An exposed strand on a protein surface poses a mixed chemical problem: a binder must replace the water around polar backbone groups while also fitting the aromatic, aliphatic and charged side chains nearby. The site here, on methylglyoxal synthase from Leptospira interrogans serogroup Icterohaemorrhagiae serovar Lai, combines strands with neighbouring loops and helices.

The target sequence is: MKEVSVPAIKRIVLIAHDNRKEDLVNWVKTHREILSKHQLYGTGTTGKLISEETELPVYRFLSGPLGGDQQIGAKIAEGDLDIVIFFWDPLTAQPHDPDVKALLRIAVLYNVPMACNRSTADYMISSPQFTKTYKKILLSYNTKVKKD

The starting binder is a nanobody (VHH): EVQLLESGGGEVQPGGSLRLSCAASGFELSWYFASWYRQAPGKQREWVSTILINGTTTYAESVKGRFTISRDNAKNTLYLQMSSLRAEDTAVYYCARSIYFGEDDPGGDDDVWGQGTLVTVKP

Predicted structure:
Amino acid sequence: MKEVSVPAIKRIVLIAHDNRKEDLVNWVKTHREILSKHQLYGTGTTGKLISEETELPVYRFLSGPLGGDQQIGAKIAEGDLDIVIFFWDPLTAQPHDPDVKALLRIAVLYNVPMACNRSTADYMISSPQFTKTYKKILLSYNTKVKKD
Amino acid sequence: EVQLLESGGGEVQPGGSLRLSCAASGFELSWYFASWYRQAPGKQREWVSTILINGTTTYAESVKGRFTISRDNAKNTLYLQMSSLRAEDTAVYYCARSIYFGEDDPGGDDDVWGQGTLVTVKP
């Protein structure tokens, strides 16, 4: 097993299926003060919506049709994302919505915290580790990690 | 009032260096993405460089390796250190504040802009 340092200023990606975008925006508004201290990322339309509704800076990956979810997966594998907030829709998914299974798999593989609903996100943002440097453990099948 | 004020432009010989400054007032610069853009005569404004909240820097390919963006949070000031200047770098340089930055966003809709500072690289 290998320890990897997670910085105090987190790189947080905010993702939602179309029908969950309002819920995600409301969660971000509720926690605006804490989130404003972190580096936020989003897919194209989700990132834009969050920045417009909350006035928080959001780095936009490509939109879903242009490969945004694949960019997120690559960033997770490279150790460049610290937290995933992904409010997915269990009832109705659009063709352009991010792939839940693909993102879940890569987050599990690289031990990246992932919240898929409001309750989990609330527990996560309440943790002291959300705002502090801490060390996470990578499993033995992850033999190459770029960052300390 | 929320303002950005550029300075440091001027004339320079090819291969020379200049340092541009952008003083922010009325807001904390470190709470936003901050960018430099430039507009040459008769051309569309083009993105030059951005610094993110966590200090990560990004550059247009045409300036990578020659320009360095930085931010001094204590002075609430953004900088662009330009070196190895070329004639094609002649432009009015603008600093801007943005609440988003995207790889498929061509820019131009940042919410606060400076008035610009002219950089002329003599032929």
């Amino acid at each position: 097993m290998k320890e990897v340092s997670v910085p105090a200023i987190k790189r947080i990606v905010l993702i939602a299926h179309d029908n969950r975008k309002e819920d995600l925006v409301n969660w971000v508004k509720t926690h605006r003060e804490i989130l404003s201290k972190h580096q936020l990322y989003g897919t194209g339309t989700t990132g834009k919506l969050i920045s417009e509704e909350t006035e928080l800076p959001v780095y936009r990956f490509l939109s879903g049709p242009l490969g945004g979810d694949q960019q997120i997966g690559a960033k997770i594998a490279e150790g460049d994302l610290d937290i995933v907030i992904f409010f997915w829709d269990p009832l109705t998914a659009q063709p352009h919505d991010p792939d839940v299974k693909a993102l879940l798999r890569i987050a599990v593989l690289y031990n990246v915290p992932m919240a898929c609903n409001r309750s989990t996100a609330d527990y996560m943002i309440s943790s002291p580790q959300f705002t502090k440097t801490y060390k996470k453990i990578l499993l033995s099948y992850n033999t190459k990690v770029k960052k300390d | 009032e929320v303002q950005l004020l550029e300075s440091g432009g001027g004339e320079v010989q090819p291969g020379g260096s200049l340092r541009l400054s952008c003083a922010a007032s009325g807001f904390e610069l470190s709470w936003y993405f901050a960018s430099w853009y430039r507009q040459a005569p008769g051309k569309q404004r083009e993105w030059v460089s951005t610094i993110l909240i966590n200090g990560t820097t990004t550059y247009a390919e045409s300036v990578k390796g020659r320009f360095t963006i930085s931010r001094d949070n204590a002075k609430n000031t953004l900088y662009l250190q330009m070196s190895s200047l070329r004639a094609e770098d002649t432009a009015v340089y603008y600093c801007a504040r943005s609440i988003y930055f995207g790889e498929d966003d061509p820019g131009g809709d940042d919410d606060v802009w400076g008035q610009g500072t002219l950089v002329t690289v003599k032929p």

All structures and outcomes are computed rather than measured, each effect coming from a comparison of modelled interfaces. Residues are numbered sequentially along each chain, not by an antibody scheme.

At the start, the nanobody's third binding loop, CDR3, pairs its backbone with target Val58 and Arg60, while CDR1 lies against target Pro57 to Tyr59 and CDR2 reaches target Gln39. Each step alters the baseline, the best design so far, and is judged against it.

The first step, p.Ile99Val in CDR3, is predicted to weaken binding. Binder Ile99 rests against target Ser51 and Glu55 and shares a backbone hydrogen bond with target Val58. Valine is one carbon shorter and may fill this space less well, but the variant has no reliable modelled placement to confirm that. Isoleucine stays.

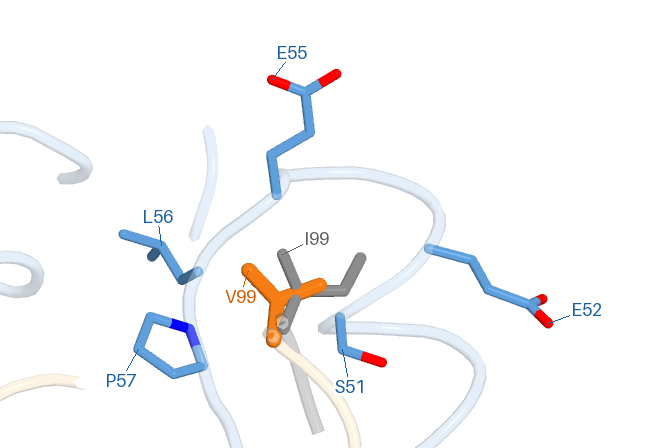
The p.Ile99Val change near target Ser51, Glu55 and Pro57, with the old side chain gray, the new one orange and target residues blue. Throughout, dashed lines are the polar contacts of just the one model drawn; the description keeps to bonds found in a majority of the models.

Weaker binding is predicted for p.Phe101Trp/p.Gly102Gln/p.Asp105Glu, all in CDR3. In the baseline, Phe101 bonds to the backbone of target Val58 and Arg60, Gly102 grazes that arginine, and Asp105 forms a salt bridge with it. The variant cannot be positioned with confidence, so it is dropped without any one change taking the blame.

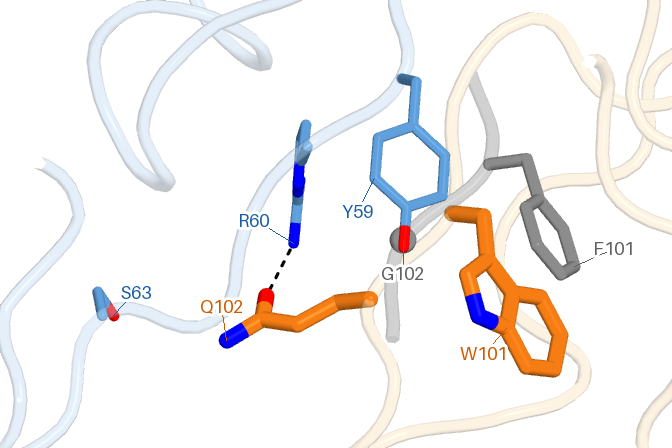
The p.Phe101Trp/p.Gly102Gln changes beside target Tyr59, Arg60 and Ser63.

On its own, p.Gly102Ser is predicted to weaken binding. Glycine's faint contact with target Arg60 hardly explains why the serine variant lacks a dependable pose. Glycine permits backbone angles that other residues resist, and CDR3 may need that freedom. The baseline stands.

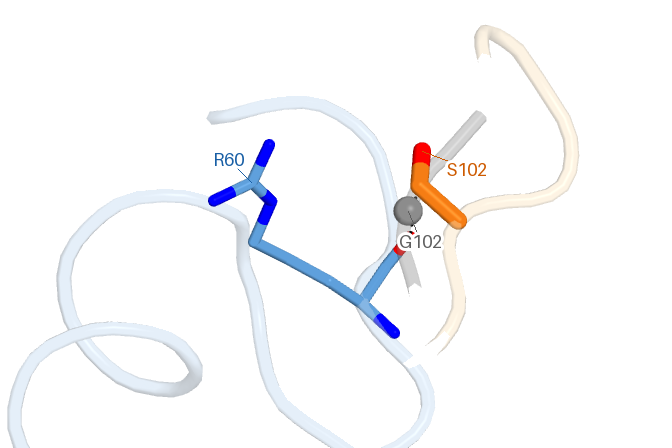
The p.Gly102Ser change beside target Arg60.

Further along CDR3, p.Asp104Trp lowers predicted affinity. Binder Asp104 lies against target Leu62, whereas the tryptophan version settles into no trustworthy arrangement. A bulky ring may be hard to accommodate in place of a small acid, and the change is discarded.

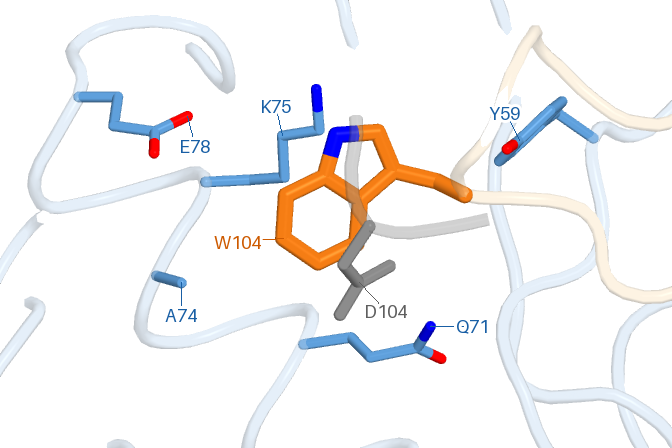
The p.Asp104Trp change, with the old binder laid onto the new pose, near target Tyr59, Gln71, Lys75 and Glu78.

With one change in each CDR, p.Trp31Arg/p.Ile53Phe/p.Ile99Leu is predicted to strengthen binding. Binder Trp31 only brushes target Pro57, but Arg31, a long, flexible hydrogen-bond donor, lies along target Lys37 and bonds to its backbone. Binder Ile53 touches target Pro57 and makes a backbone hydrogen bond to target Gln39, while the broader Phe53 covers target Gln39 and Tyr41. Leu99 keeps the contact with target Glu55 and the bond to Val58, but leaves Ser51.

Elsewhere, binder Tyr32 meets target Pro57, binder Leu52 and Asn54 lose their packing against target Gln39, and binder Asp109 comes near the like-charged target Glu52. The three changes enter the baseline together, their separate contributions unknown.

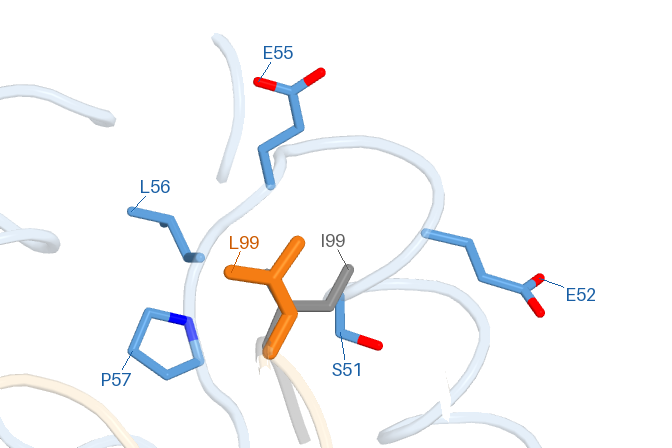
The p.Ile99Leu change among target Ser51, Glu52, Glu55 and Pro57.

Next, p.Tyr100Leu in CDR3 is predicted to strengthen binding greatly. Tyrosine contacts target Ser51 and Arg60, whereas leucine nestles among target Lys48, Val58 and Arg60. Lysine and arginine have hydrocarbon stems beneath their charged tips, and together with valine these plausibly suit a compact aliphatic group. Binder Leu99 also gains a backbone hydrogen bond to target Ser51, and binder Asp109 no longer sits close to target Glu52. Leu100 is carried forward.

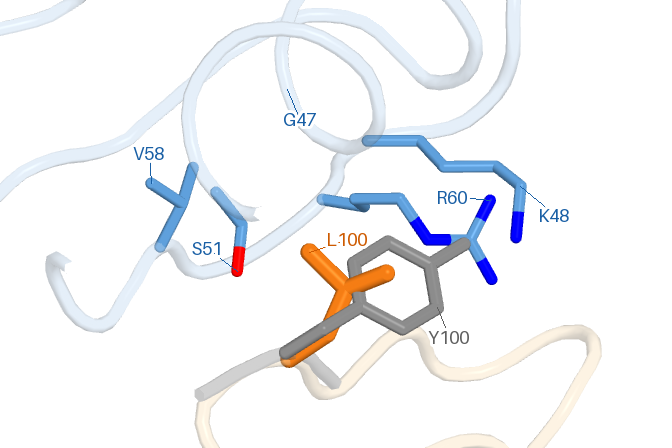
The p.Tyr100Leu change among target Lys48, Ser51, Val58 and Arg60.

At the neighbouring position, p.Phe101Trp leaves predicted binding essentially unchanged. Either ring leans on target Tyr59, and the backbone bonds to target Val58 and Arg60 persist. The larger ring appears to add nothing here, so the baseline keeps phenylalanine.

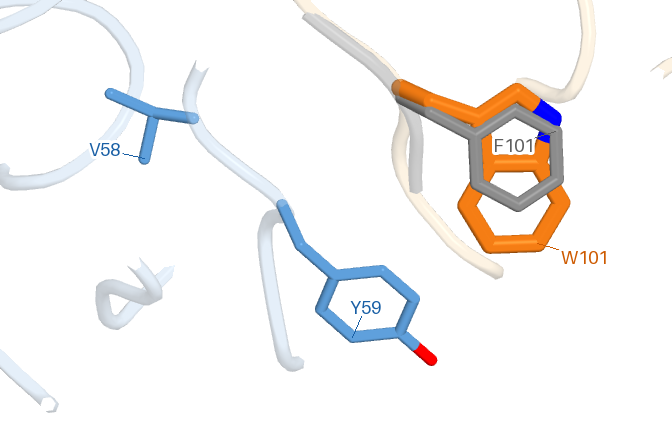
The p.Phe101Trp change beside target Val58 and Tyr59.

Binding is expected to weaken with p.Gly102Glu. Where glycine skims target Arg60, glutamate forms a salt bridge with it, touches target Leu62 and hydrogen-bonds to target Ser63. However, binder Asp104 loses the salt bridge it by now makes with that same arginine, and Leu99 loses its bond to target Ser51. The new contacts may come at the cost of the loop's preferred shape, and glycine is retained.

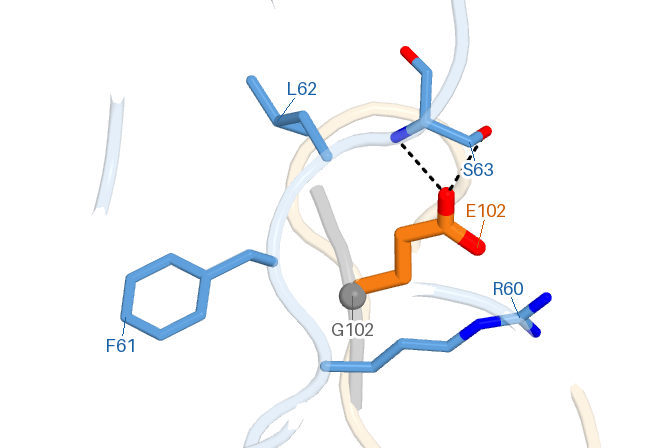
The p.Gly102Glu change near target Arg60, Leu62 and Ser63.

The combination p.Phe33Met/p.Leu99Asn/p.Leu100Phe, in CDR1 and CDR3, is predicted to weaken binding sharply. Binder Phe33 spans target Pro57, Val58 and Tyr59, and the two leucines supply nonpolar packing alongside it. No credible pose emerges afterward. The lost ring at 33, the polar amide at 99 or the extra bulk at 100 could each be responsible, and none is kept.

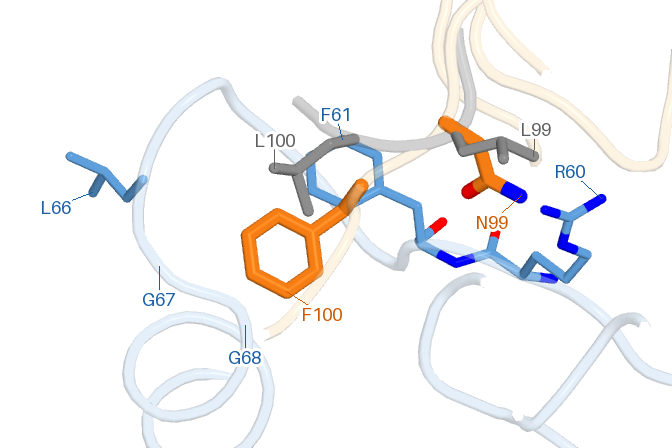
The p.Leu99Asn/p.Leu100Phe changes, with the old binder laid onto the new pose, near target Arg60, Phe61 and Leu66.

For p.Asn54Asp/p.Leu100Gln/p.Glu103Asp, in CDR2 and CDR3, the prediction is much weaker binding. Binder Asn54 sits at the fringe of target Gln39 and Tyr41, Leu100 occupies its hydrocarbon niche, and Glu103 hydrogen-bonds to target Tyr59. The variant's placement is too uncertain to read contacts from. A polar group in the niche or a shorter reach at 103 might explain the loss, and the baseline is unchanged.

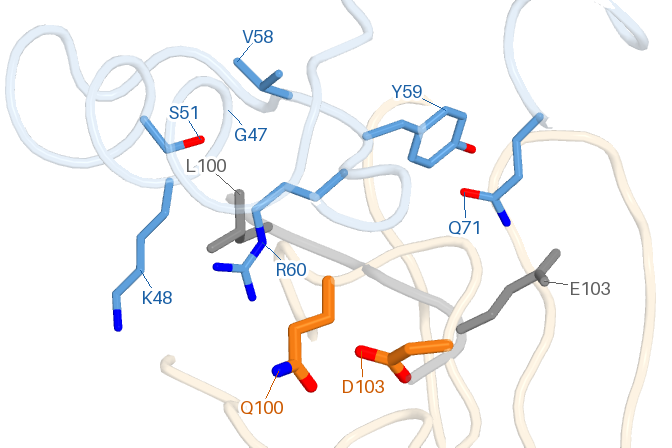
The p.Leu100Gln/p.Glu103Asp changes near target Lys48, Val58, Tyr59 and Arg60.

Across CDR1 and CDR2, p.Phe33Trp/p.Phe53Leu/p.Asn54His is predicted to weaken binding severely. The two binder phenylalanines share target Pro57 and between them cover the surface from target Gln39 to Tyr59. Their replacements yield no convincing complex and are set aside. Both variants that replace Phe33 fare poorly, which hints at its importance, although neither isolates it.

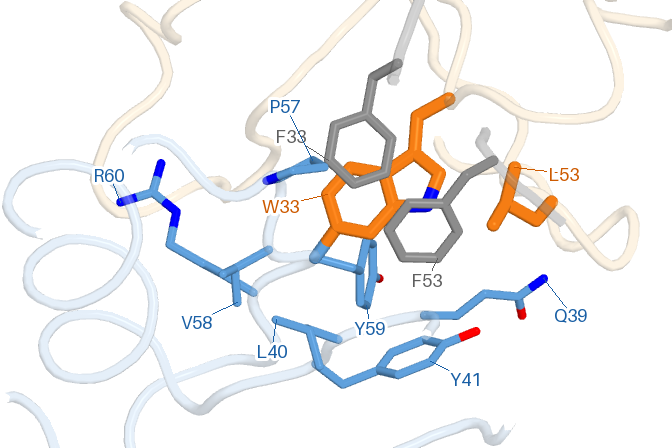
The p.Phe33Trp/p.Phe53Leu changes near target Gln39, Tyr41, Pro57 and Tyr59.

In CDR2, p.Thr58Tyr strengthens predicted binding. Binder Thr58 has no consistent partner, while the longer tyrosine just reaches target Tyr59, and binder Leu100 adds contact with target Ser51. Such light contacts explain the gain only partly. Tyr58 joins the baseline.

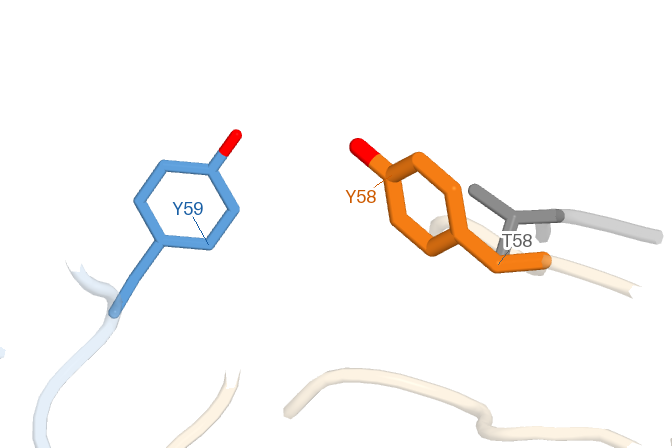
The p.Thr58Tyr change beside target Tyr59.

Applied to this baseline, p.Gly102Ser is predicted to weaken binding. Serine turns glycine's glancing contact with target Arg60 into packing and a hydrogen bond, and binder Arg31 recovers contacts with target Lys37 that have lapsed in the baseline. Yet binder Asp104 loses its bridge to target Arg60, and Leu100 leaves target Ser51. As with glutamate, a side chain here seems to disturb the surrounding loop, so glycine stays.

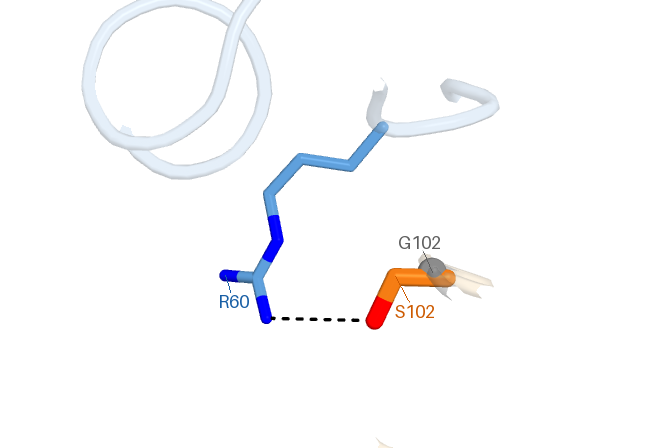
The p.Gly102Ser change next to target Arg60.

Predicted binding holds about level with p.Phe53Ser in CDR2. The ring's packing against target Gln39, Tyr41 and Pro57 gives way to a hydrogen bond with Gln39, which binder Phe33, Leu52 and Asn54 now also engage. These gains apparently offset the loss of the ring and of other contacts: binder Tyr32 with target Pro57, Leu100 with target Ser51, and Asp104 with target Arg60. Losing that salt bridge therefore need not be costly overall. Phe53 remains in the baseline.

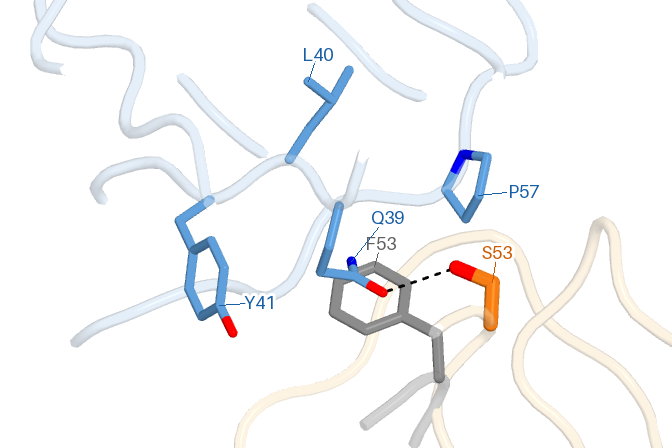
The p.Phe53Ser change among target Gln39, Tyr41 and Pro57.

Spread over the three CDRs, p.Ala34Met/p.Thr56Ser/p.Phe101Trp is predicted to strengthen binding slightly. Binder positions 34 and 56 make no lasting target contact before or after, and Trp101 reproduces phenylalanine's interactions. Binder Arg31 regains its bond to the backbone of target Lys37. Since tryptophan alone makes little difference on an earlier baseline, an indirect effect on loop shape is possible, but its source is unresolved. All three changes are kept.

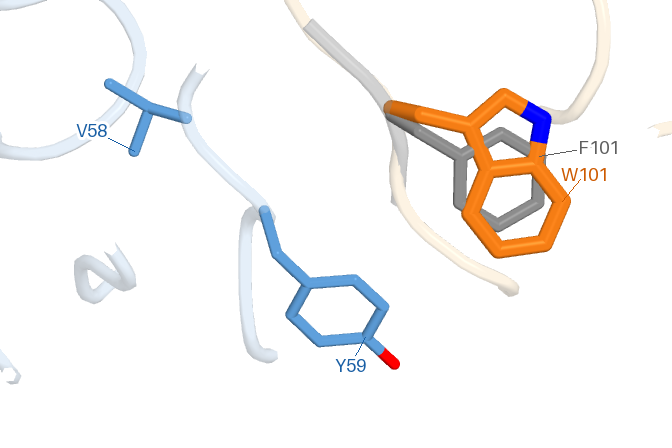
The p.Phe101Trp change next to target Val58 and Tyr59.

This is the best design overall, with a confidently modelled interface and far stronger predicted binding than the start: EVQLLESGGGEVQPGGSLRLSCAASGFELSRYFMSWYRQAPGKQREWVSTILFNGSTYYAESVKGRFTISRDNAKNTLYLQMSSLRAEDTAVYYCARSLLWGEDDPGGDDDVWGQGTLVTVKP

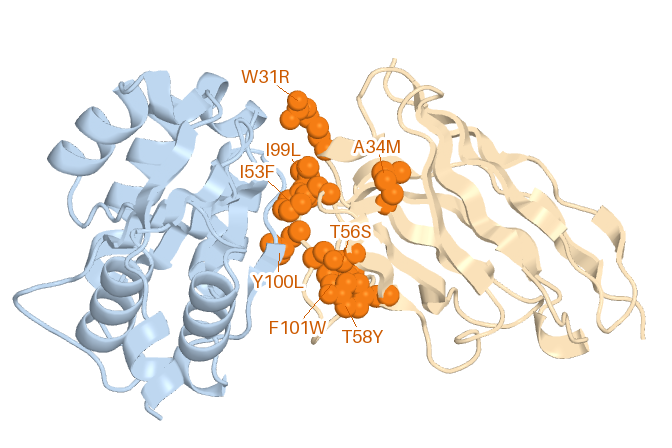
The whole final complex, with the target pale blue, the binder pale orange and side chains that differ from the start as orange spheres.

The predictions favor a binder that pairs the backbone of positions 99 and 101 with target Val58 and Arg60, then surrounds that pairing with nonpolar packing. Leucine at binder position 100 is the clearest single gain. Position 99 accommodates leucine or isoleucine, and 101 accepts phenylalanine or tryptophan against target Tyr59. The favored designs also keep Phe33 over target Pro57 to Tyr59, Glu103 bonded to target Tyr59, and Asp104 near target Arg60 and Leu62. At the rim, binder Tyr58 helps, Arg31 belongs to a favorable combination, and position 53 can meet target Gln39 with either a ring or a small hydroxyl.

The predictions argue against valine at binder position 99, tryptophan at 104 and, less certainly because they appear only in combinations, polar amides at 99 or 100. Most consistently, they favor leaving glycine at 102, even when a replacement makes attractive contacts of its own.